# Mutating an antibody Fv against nitrogen fixation protein NifX

The antibody covered a surface of Chlorogloeopsis NifX made up of aromatic and acidic side chains on β-strands, bordered by loops rich in charged residues. All structures and binding effects described here were computed, and none was measured.

Target sequence: MKIAFATTDRINVNAHFGWAQEIDVYEISASGYNFVETLKFDGKSKKLEVESQQDESKIKTNKDSESDDKVAAKLEALADCAIVYVASIGGIPAAKLIKQGVMPVRPHSEQEDIAFILNKLVQTLQGNPPPWLRKALQK

Starting Fv: VH: QVQLVESGGGVVQPGRSLRLSCAASGFTFSDYDMHWVRQAPGKGLEWVALIRSDGGSEYYSDSVKGRFTISRDNSKNTLYLQLKSLRPDDTAVYYCVGFNWGKSSGDFLHWGQGTLVTVSS VL: DIQMTQSPSSLSASIGDRVTITCRASRHIHKFLNWYQHKPGRAPKLLIYEANKLQAGVPSRFSGSGSGTDFTFTISSLQPEDFATYYCQQHFLRYLAFGGGTKVDIK

In silico complex, binder last:
Amino acid sequence: MKIAFATTDRINVNAHFGWAQEIDVYEISASGYNFVETLKFDGKSKKLEVESQQDESKIKTNKDSESDDKVAAKLEALADCAIVYVASIGGIPAAKLIKQGVMPVRPHSEQEDIAFILNKLVQTLQGNPPPWLRKALQK
Amino acid sequence: QVQLVESGGGVVQPGRSLRLSCAASGFTFSDYDMHWVRQAPGKGLEWVALIRSDGGSEYYSDSVKGRFTISRDNSKNTLYLQLKSLRPDDTAVYYCVGFNWGKSSGDFLHWGQGTLVTVSS
Amino acid sequence: DIQMTQSPSSLSASIGDRVTITCRASRHIHKFLNWYQHKPGRAPKLLIYEANKLQAGVPSRFSGSGSGTDFTFTISSLQPEDFATYYCQQHFLRYLAFGGGTKVDIK
């Protein structure tokens, strides 16, 4: 199954989902893990100023539409992944990932190392995986 | 044809500053992460610094952090290295290296010819 | 940080000999390892990329193998033009970490 990681250094899960410029994809099984690819995204913010809160109907400006387009690109690119590890993620992107069958996960602060996470997942697959991981395997 | 041409090397005294340039041609410079790699006399290759293709992030080896500054101008297809507070152990040939790890062929990597920096009293 | 441990640091061999050089990464780098040939006064020349892929125009006597942390570079039959220093280099992480080099001298 494919596992994705939002990362800036390829070592740690240290990127916010919405701002991640790169997402590393691995394939894992009970026999081990292998690097598959890095997914690249335009991570530059096009919004440099504080927005007005004058009108809720204007919350979805052109800048909000651009943010939605960036999330849509990530959702499409992650469609064949079972899990995506992120340092943080907004509620709306998380719900959209879950709807696609992609589980967003925030690692514990001391377990941010990608290789550590992958080794733990492989060990779990060798034993008795919890229900959520068994469901991800059926994807 | 692909070319990376370094310039700005020379002989300088310890504590002085120098600016290296690398002119790129024959490839899409803005698609490449750019590095400086150096080789001291009788020593191996040492990575010095990296600037991402969009100019947004810079990374330095511990041996040069705080003294050297990498920069790029994508409109001029040029990479720079500002060397400050130079020491005798900064004496090396400095290579400009372009790297696009998104390419799957052998044209992901380009090396310049190098420029010599000598730091001596 | 990734340390690349390359051995031997030097060797002497005769023309026609098989030469083997090893490289170990301090972290798993999958197949993201390059091998270079470096001669004095010239830029380093890429020989092998992705651990085992031969660069275009490089003679087939050069080969590489391995993945993860342990890698091997081989010259199957040493030629006079092969005296040089050889380097391994990882590119899994953003920065380029090099091995210490192996100087190959012709007897």
């Amino acid at each position: 199954m494919k596992i994705a990681f939002a990362t800036t250094d390829r070592i740690n899960v240290n990127a916010h989902f919405g701002w991640a410029q790169e997402i590393d994809v691995y394939e894992i099984s009970a026999s081990g893990y292998n690097f598959v690819e890095t997914l690249k995204f335009d991570g530059k913010s096009k919004k440099l100023e504080v927005e007005s809160q004058q009108d809720e109907s204007k919350i979805k400006t052109n800048k909000d539409s651009e943010s939605d387009d960036k999330v849509a690109a990530k959702l499409e690119a992650l469609a064949d992944c079972a899990i995506v590890y992120v340092a943080s993620i907004g509620g709306i992107p998380a719900a959209k990932l879950i709807k696609q069958g992609v589980m967003p996960v925030r690692p514990h602060s001391e377990q941010e190392d990608i290789a550590f996470i992958l080794n733990k997942l492989v060990q779990t697959l060798q034993g008795n995986p919890p229900p959520w991981l068994r469901k991800a395997l059926q994807k | 044809q692909v070319q990376l041409v370094e310039s700005g090397g020379g002989v300088v005294q310890p504590g002085r500053s120098l600016r290296l340039s690398c002119a790129a041609s024959g490839f899409t410079f803005s698609d490449y992460d750019m590095h400086w790699v150096r080789q001291a006399p009788g020593k191996g290759l040492e990575w010095v610094a990296l600037i991402r293709s969009d100019g947004g992030s810079e990374y330095y080896s511990d041996s040069v952090k705080g003294r050297f500054t990498i920069s790029r101008d994508n409109s001029k297809n040029t990479l720079y290295l500002q060397l400050k507070s130079l020491r005798p152990d900064d004496t090396a040939v400095y290579y400009c290296v372009g790297f696009n790890w998104g390419k799957s062929s052998g044209d992901f990597l380009h090396w310049g010819q190098g420029t010599l920096v000598t730091v001596s009293s | 940080d990734i340390q690349m441990t390359q051995s031997p640091s030097s060797l002497s061999a005769s023309i026609g000999d098989r030469v083997t050089i090893t490289c170990r990464a301090s972290r798993h780098i999958h197949k993201f390892l390059n091998w270079y040939q470096h001669k004095p006064g010239r830029a380093p020349k890429l020989l092998i990329y992705e651990a085992n892929k031969l660069q275009a125009g490089v003679p087939s006597r050069f080969s590489g193998s391995g993945s993860g942390t342990d890698f091997t570079f081989t010259i199957s039959s040493l030629q006079p033009e092969d005296f040089a220093t050889y380097y391994c280099q990882q590119h899994f992480l953003r920065y380029l970490a090099f091995g210490g080099g192996t100087k190959v001298d012709i007897k």

Residues are numbered sequentially along each chain, with HC and LC marking the antibody's heavy and light chains. At the start, LC His30 and Phe32 lay against target Phe35, and LC residues 92 to 94 ran along the target loop from Thr8 to Ile11. HC Arg52 and LC Arg94 both formed salt bridges with target Glu22. Each trial mutated the best design so far, called the template, and was compared with it.

1. Changing LC phenylalanine 32 to arginine was predicted to be harmful. The phenylalanine, in CDR-L1, had rested against target Phe35, and with arginine the complex could not be modelled reliably. A flexible, charged side chain was probably a poor substitute for a ring on this nonpolar surface.

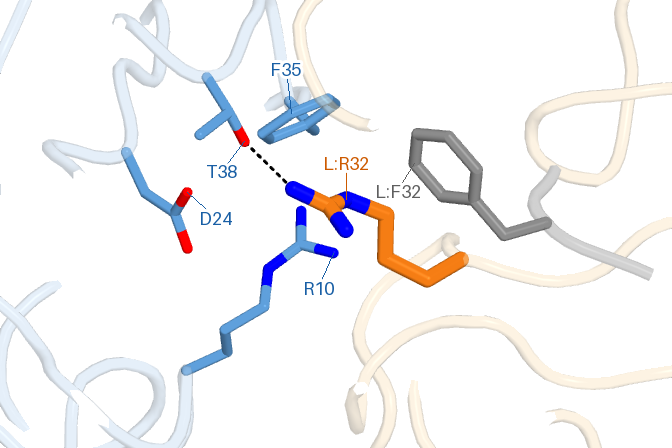
LC Phe32 to arginine near target Arg10, Asp24, Phe35 and Thr38, with the old side chain gray, the new one orange and the target's residues blue. Throughout, dashed lines are the polar contacts of just the one model drawn; the discussion ignores those that don't recur across predictions.

2. HC arginine 52 to threonine, in CDR-H2, was predicted to be harmless but no improvement, so arginine stayed. The salt bridge to target Glu22 disappeared, and the antibody settled in a different position. LC Arg27 left target Ile11, while HC Trp101 reached target Thr8 and Asp9 and LC His91 gained a backbone hydrogen bond to target Arg10. These new contacts may have offset the losses.

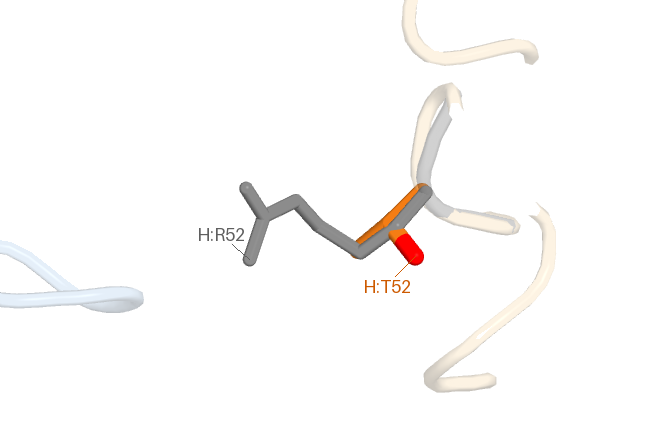
HC Arg52 to threonine, with the old binder overlaid on the new pose.

3. With LC leucine 93 changed to phenylalanine, the antibody was predicted to bind more tightly, and this became the template. Leucine, in CDR-L3, had touched only target Ile11, whereas the ring also reached target Arg10. Its broader face probably covered the loop better, outweighing the loss of LC Arg27's contact with target Ile11.

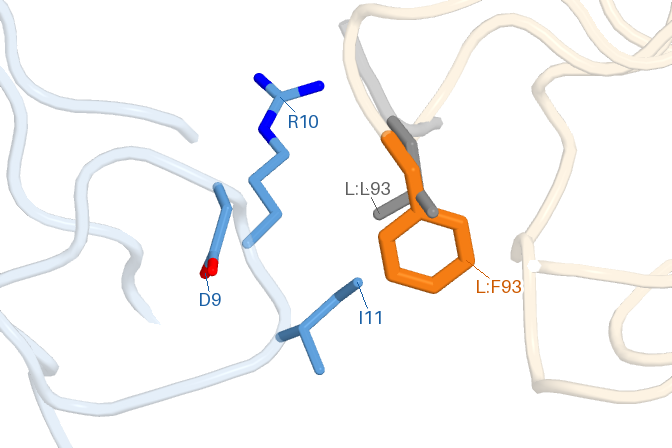
LC Leu93 to phenylalanine beside target Asp9, Arg10 and Ile11.

4. LC phenylalanine 92 to tyrosine was predicted to be very harmful. Phe92 had lain against target Arg10 and Phe35, with a backbone hydrogen bond to the arginine, but the mutant gave no dependable model of the complex. Tyrosine adds only a hydroxyl, which suggests that the site lacked room or a polar partner for it.

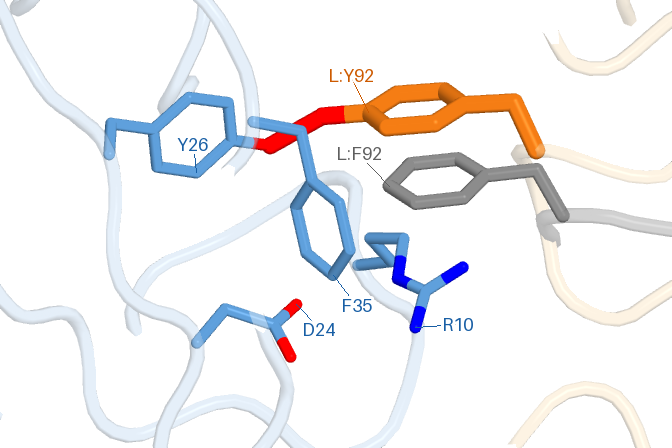
LC Phe92 to tyrosine among target Arg10, Asp24, Tyr26 and Phe35.

5. Replacing LC arginine 94 with histidine left predicted binding about the same, and the template was unchanged. Arginine had paired with target Glu22 but also sat near the like charge of target Arg10. Histidine hydrogen-bonded to target Glu22 and the Thr8 backbone, and touched Asp9 and Arg10. These contacts, perhaps with less repulsion, seemed to make up for the salt bridge.

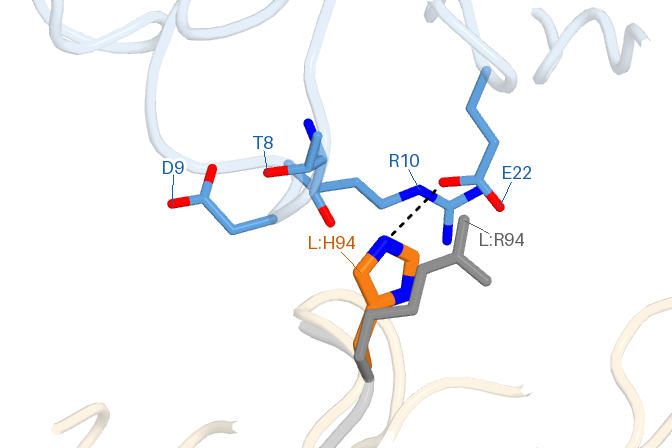
LC Arg94 to histidine near target Thr8, Asp9, Arg10 and Glu22.

6. The mutation of LC phenylalanine 32 to leucine was predicted to make binding much weaker. Where the ring had met target Phe35, leucine left the antibody without a reliable placement. Being hydrophobic was apparently not enough here, and the ring's size or flat shape probably mattered.

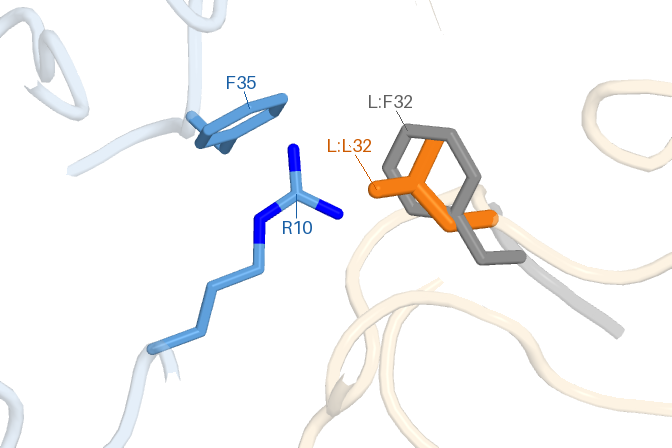
LC Phe32 to leucine near target Arg10 and Phe35.

7. LC histidine 30 to phenylalanine was predicted to be helpful and was carried forward. The new CDR-L1 side chain kept histidine's contacts with target Tyr26, Tyr33 and Phe35 and added one with Asn34. A slightly larger, less polar ring probably suited this aromatic patch better.

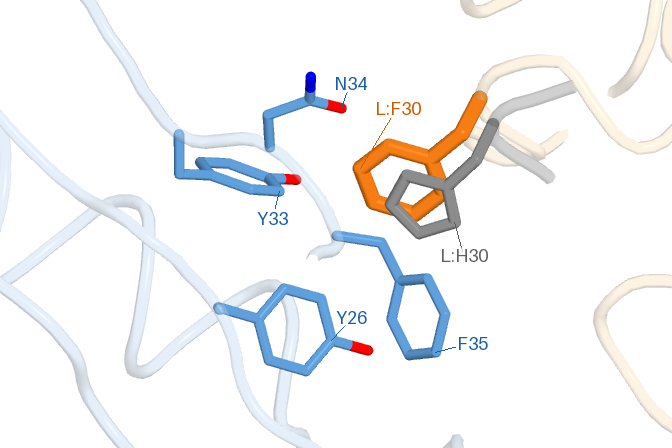
LC His30 to phenylalanine beside target Tyr26, Tyr33, Asn34 and Phe35.

8. When LC phenylalanine 32 was changed to glutamine, the antibody was predicted to bind more weakly. The contact with target Phe35 was lost, and the polar amide found no lasting partner. Like arginine and leucine, glutamine pointed to a need for the ring.

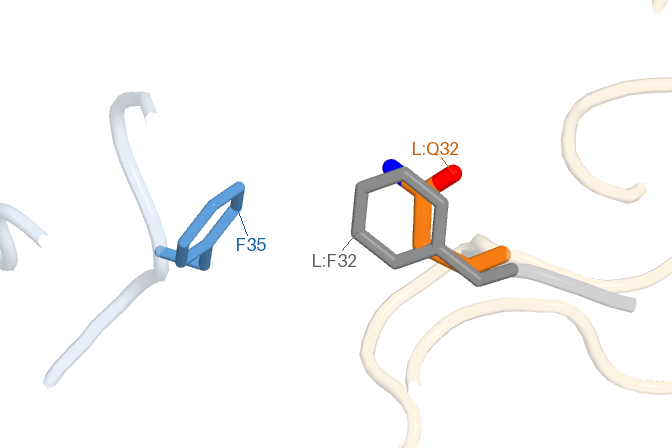
LC Phe32 to glutamine near target Phe35.

9. Changing LC phenylalanine 93 to tyrosine was predicted to be helpful, giving a new template. The ring still lay against target Arg10 and Ile11, and neighbouring LC Arg94 gained a contact with target Asp9. No hydrogen bond from the hydroxyl appeared, so the contacts only partly explained the gain. The same substitution had been predicted to be very harmful one residue earlier in the chain.

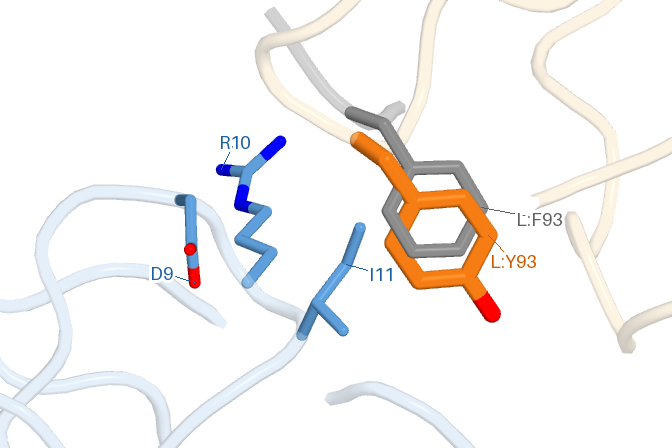
LC Phe93 to tyrosine beside target Asp9, Arg10 and Ile11.

10. HC aspartate 54 to lysine was predicted to be harmful. In the template, this CDR-H2 aspartate hydrogen-bonded to target Gln21 and to both the side chain and backbone of target Ser45. Lysine held no consistent contact. Its side chain cannot accept hydrogen bonds, and the lysine-rich target loop may also have repelled it.

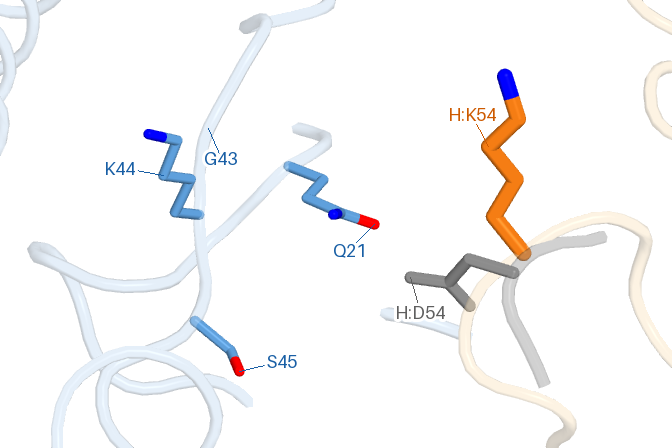
HC Asp54 to lysine near target Gln21, Gly43, Lys44 and Ser45.

11. HC glycine 55 to serine was predicted to be harmless, without any gain, and was not kept. Glycine had made no lasting contact, and serine only grazed target Gln21 and Lys44. The position seemed too peripheral for so small an addition to matter.

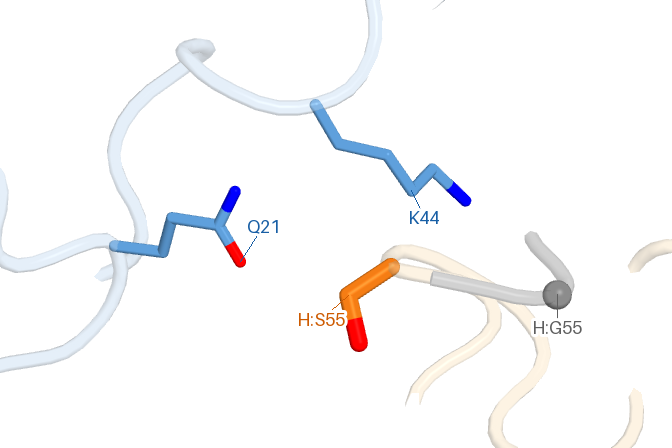
HC Gly55 to serine near target Gln21 and Lys44, with the old binder overlaid on the new pose.

12. With HC aspartate 33 changed to glutamate, in CDR-H1, the antibody was predicted to bind more weakly. Neither side chain engaged the target consistently, so the contacts did not explain the result.

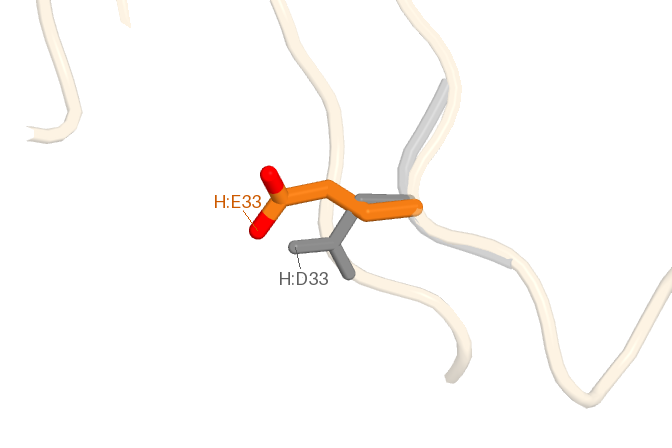
HC Asp33 to glutamate, with the old binder overlaid on the new pose.

13. LC tyrosine 93 to glycine was predicted to be very harmful. The ring's cover over target Arg10 and Ile11 gave way to glancing contacts with Asp9 and Ile11. The antibody moved, bringing LC Arg27 and Phe92 against target Ile11, but this did not compensate. Together with the leucine and phenylalanine variants, the result suggested that position 93 benefited from a broad side chain.

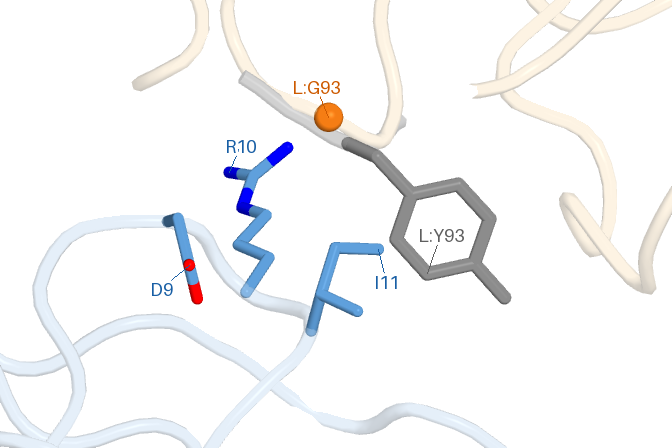
LC Tyr93 to glycine beside target Asp9, Arg10 and Ile11.

14. Predicted binding became much weaker when LC arginine 94 was changed to serine. Arginine had supplied a salt bridge to target Glu22 and lain against target Asp9, with a hydrogen bond between their backbones. The mutant's binding position was uncertain. Since histidine had been tolerated, serine probably failed more for lack of reach and bulk than for lack of charge.

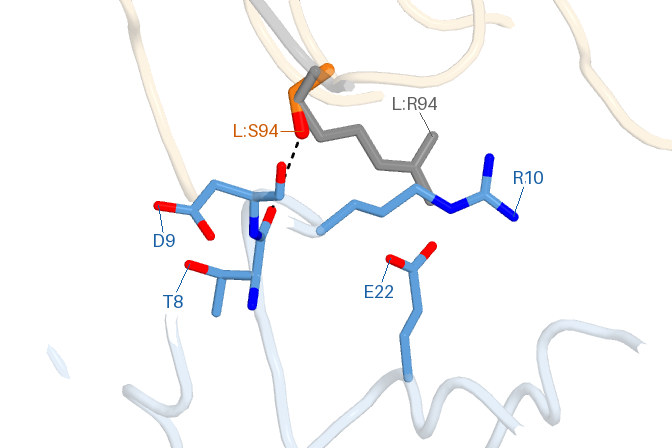
LC Arg94 to serine near target Thr8, Asp9, Arg10 and Glu22.

15. Reverting LC phenylalanine 30 to histidine was predicted to be very harmful. The antibody changed position, and the residue lost target Tyr26, Tyr33 and Asn34, keeping only Phe35. The penalty exceeded the gain in trial 7, perhaps because histidine fitted less well once LC Tyr93 was present.

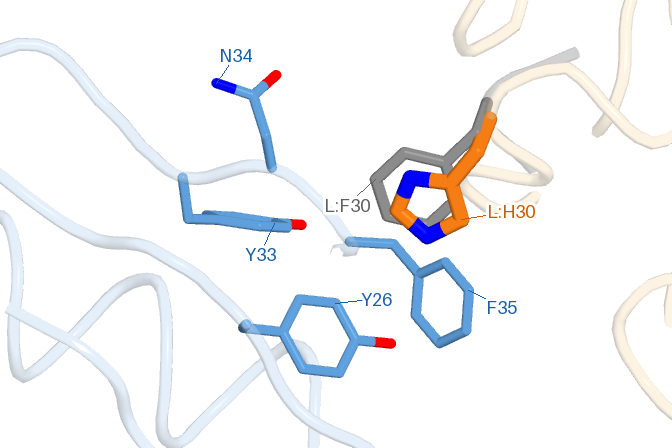
LC Phe30 to histidine beside target Tyr26, Tyr33, Asn34 and Phe35.

16. With LC phenylalanine 30 mutated to methionine, the antibody was predicted to bind much more weakly. Methionine still touched target Tyr26, Tyr33 and Phe35, losing only Asn34. Taken with the histidine results, this suggested that the patch preferred a side chain that was both flat and nonpolar.

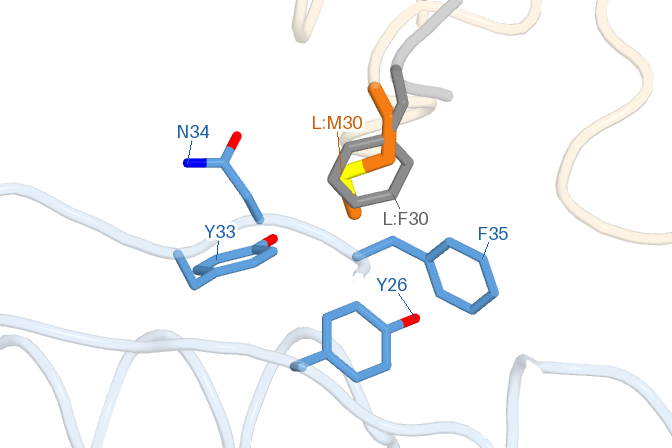
LC Phe30 to methionine beside target Tyr26, Tyr33, Asn34 and Phe35.

17. HC aspartate 54 to tyrosine was predicted to be neutral, and aspartate was retained. The hydrogen bonds to target Gln21 and Ser45 gave way to contacts with target Glu22 and Lys40. HC Tyr59 also gained a hydrogen bond to the target Thr8 backbone, and LC Arg94 touched target Arg10. Unlike lysine, tyrosine seemed to replace what it removed, so a negative charge was not essential here.

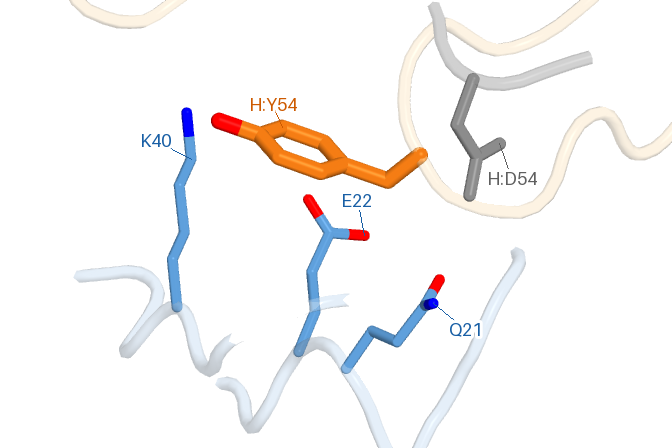
HC Asp54 to tyrosine near target Gln21, Glu22 and Lys40, with the old binder overlaid on the new pose.

The best design overall was the template from trial 9, which carried LC histidine 30 to phenylalanine and LC leucine 93 to tyrosine. It was predicted to bind much more tightly than the starting antibody, although confidence in its modelled interface was only moderate.

Final Fv: VH: QVQLVESGGGVVQPGRSLRLSCAASGFTFSDYDMHWVRQAPGKGLEWVALIRSDGGSEYYSDSVKGRFTISRDNSKNTLYLQLKSLRPDDTAVYYCVGFNWGKSSGDFLHWGQGTLVTVSS VL: DIQMTQSPSSLSASIGDRVTITCRASRHIFKFLNWYQHKPGRAPKLLIYEANKLQAGVPSRFSGSGSGTDFTFTISSLQPEDFATYYCQQHFYRYLAFGGGTKVDIK

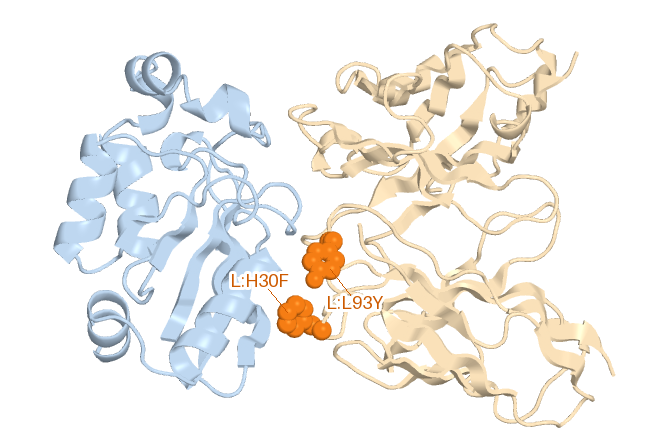
The whole final complex, with the target pale blue, the binder pale orange and the side chains that differ from the start as orange spheres.

The predictions favored a binder that met this target with aromatic rings on the light chain. The patch of target Tyr26, Tyr33 and Phe35 was best served by phenylalanine at LC 30, 32 and 92. Target Arg10 and Ile11 favored a broad ring at LC 93, with tyrosine ahead of phenylalanine. LC 94 appeared to need a polar side chain long enough to reach target Glu22, either arginine or histidine.

The heavy chain's CDR-H2 was more tolerant in the predictions, accepting threonine at HC 52, tyrosine at HC 54 and serine at HC 55, though without gain. The changes to avoid were side chains without a ring at LC 30 or 32, histidine at LC 30, tyrosine at LC 92, very small residues at LC 93 or 94, lysine at HC 54 and glutamate at HC 33.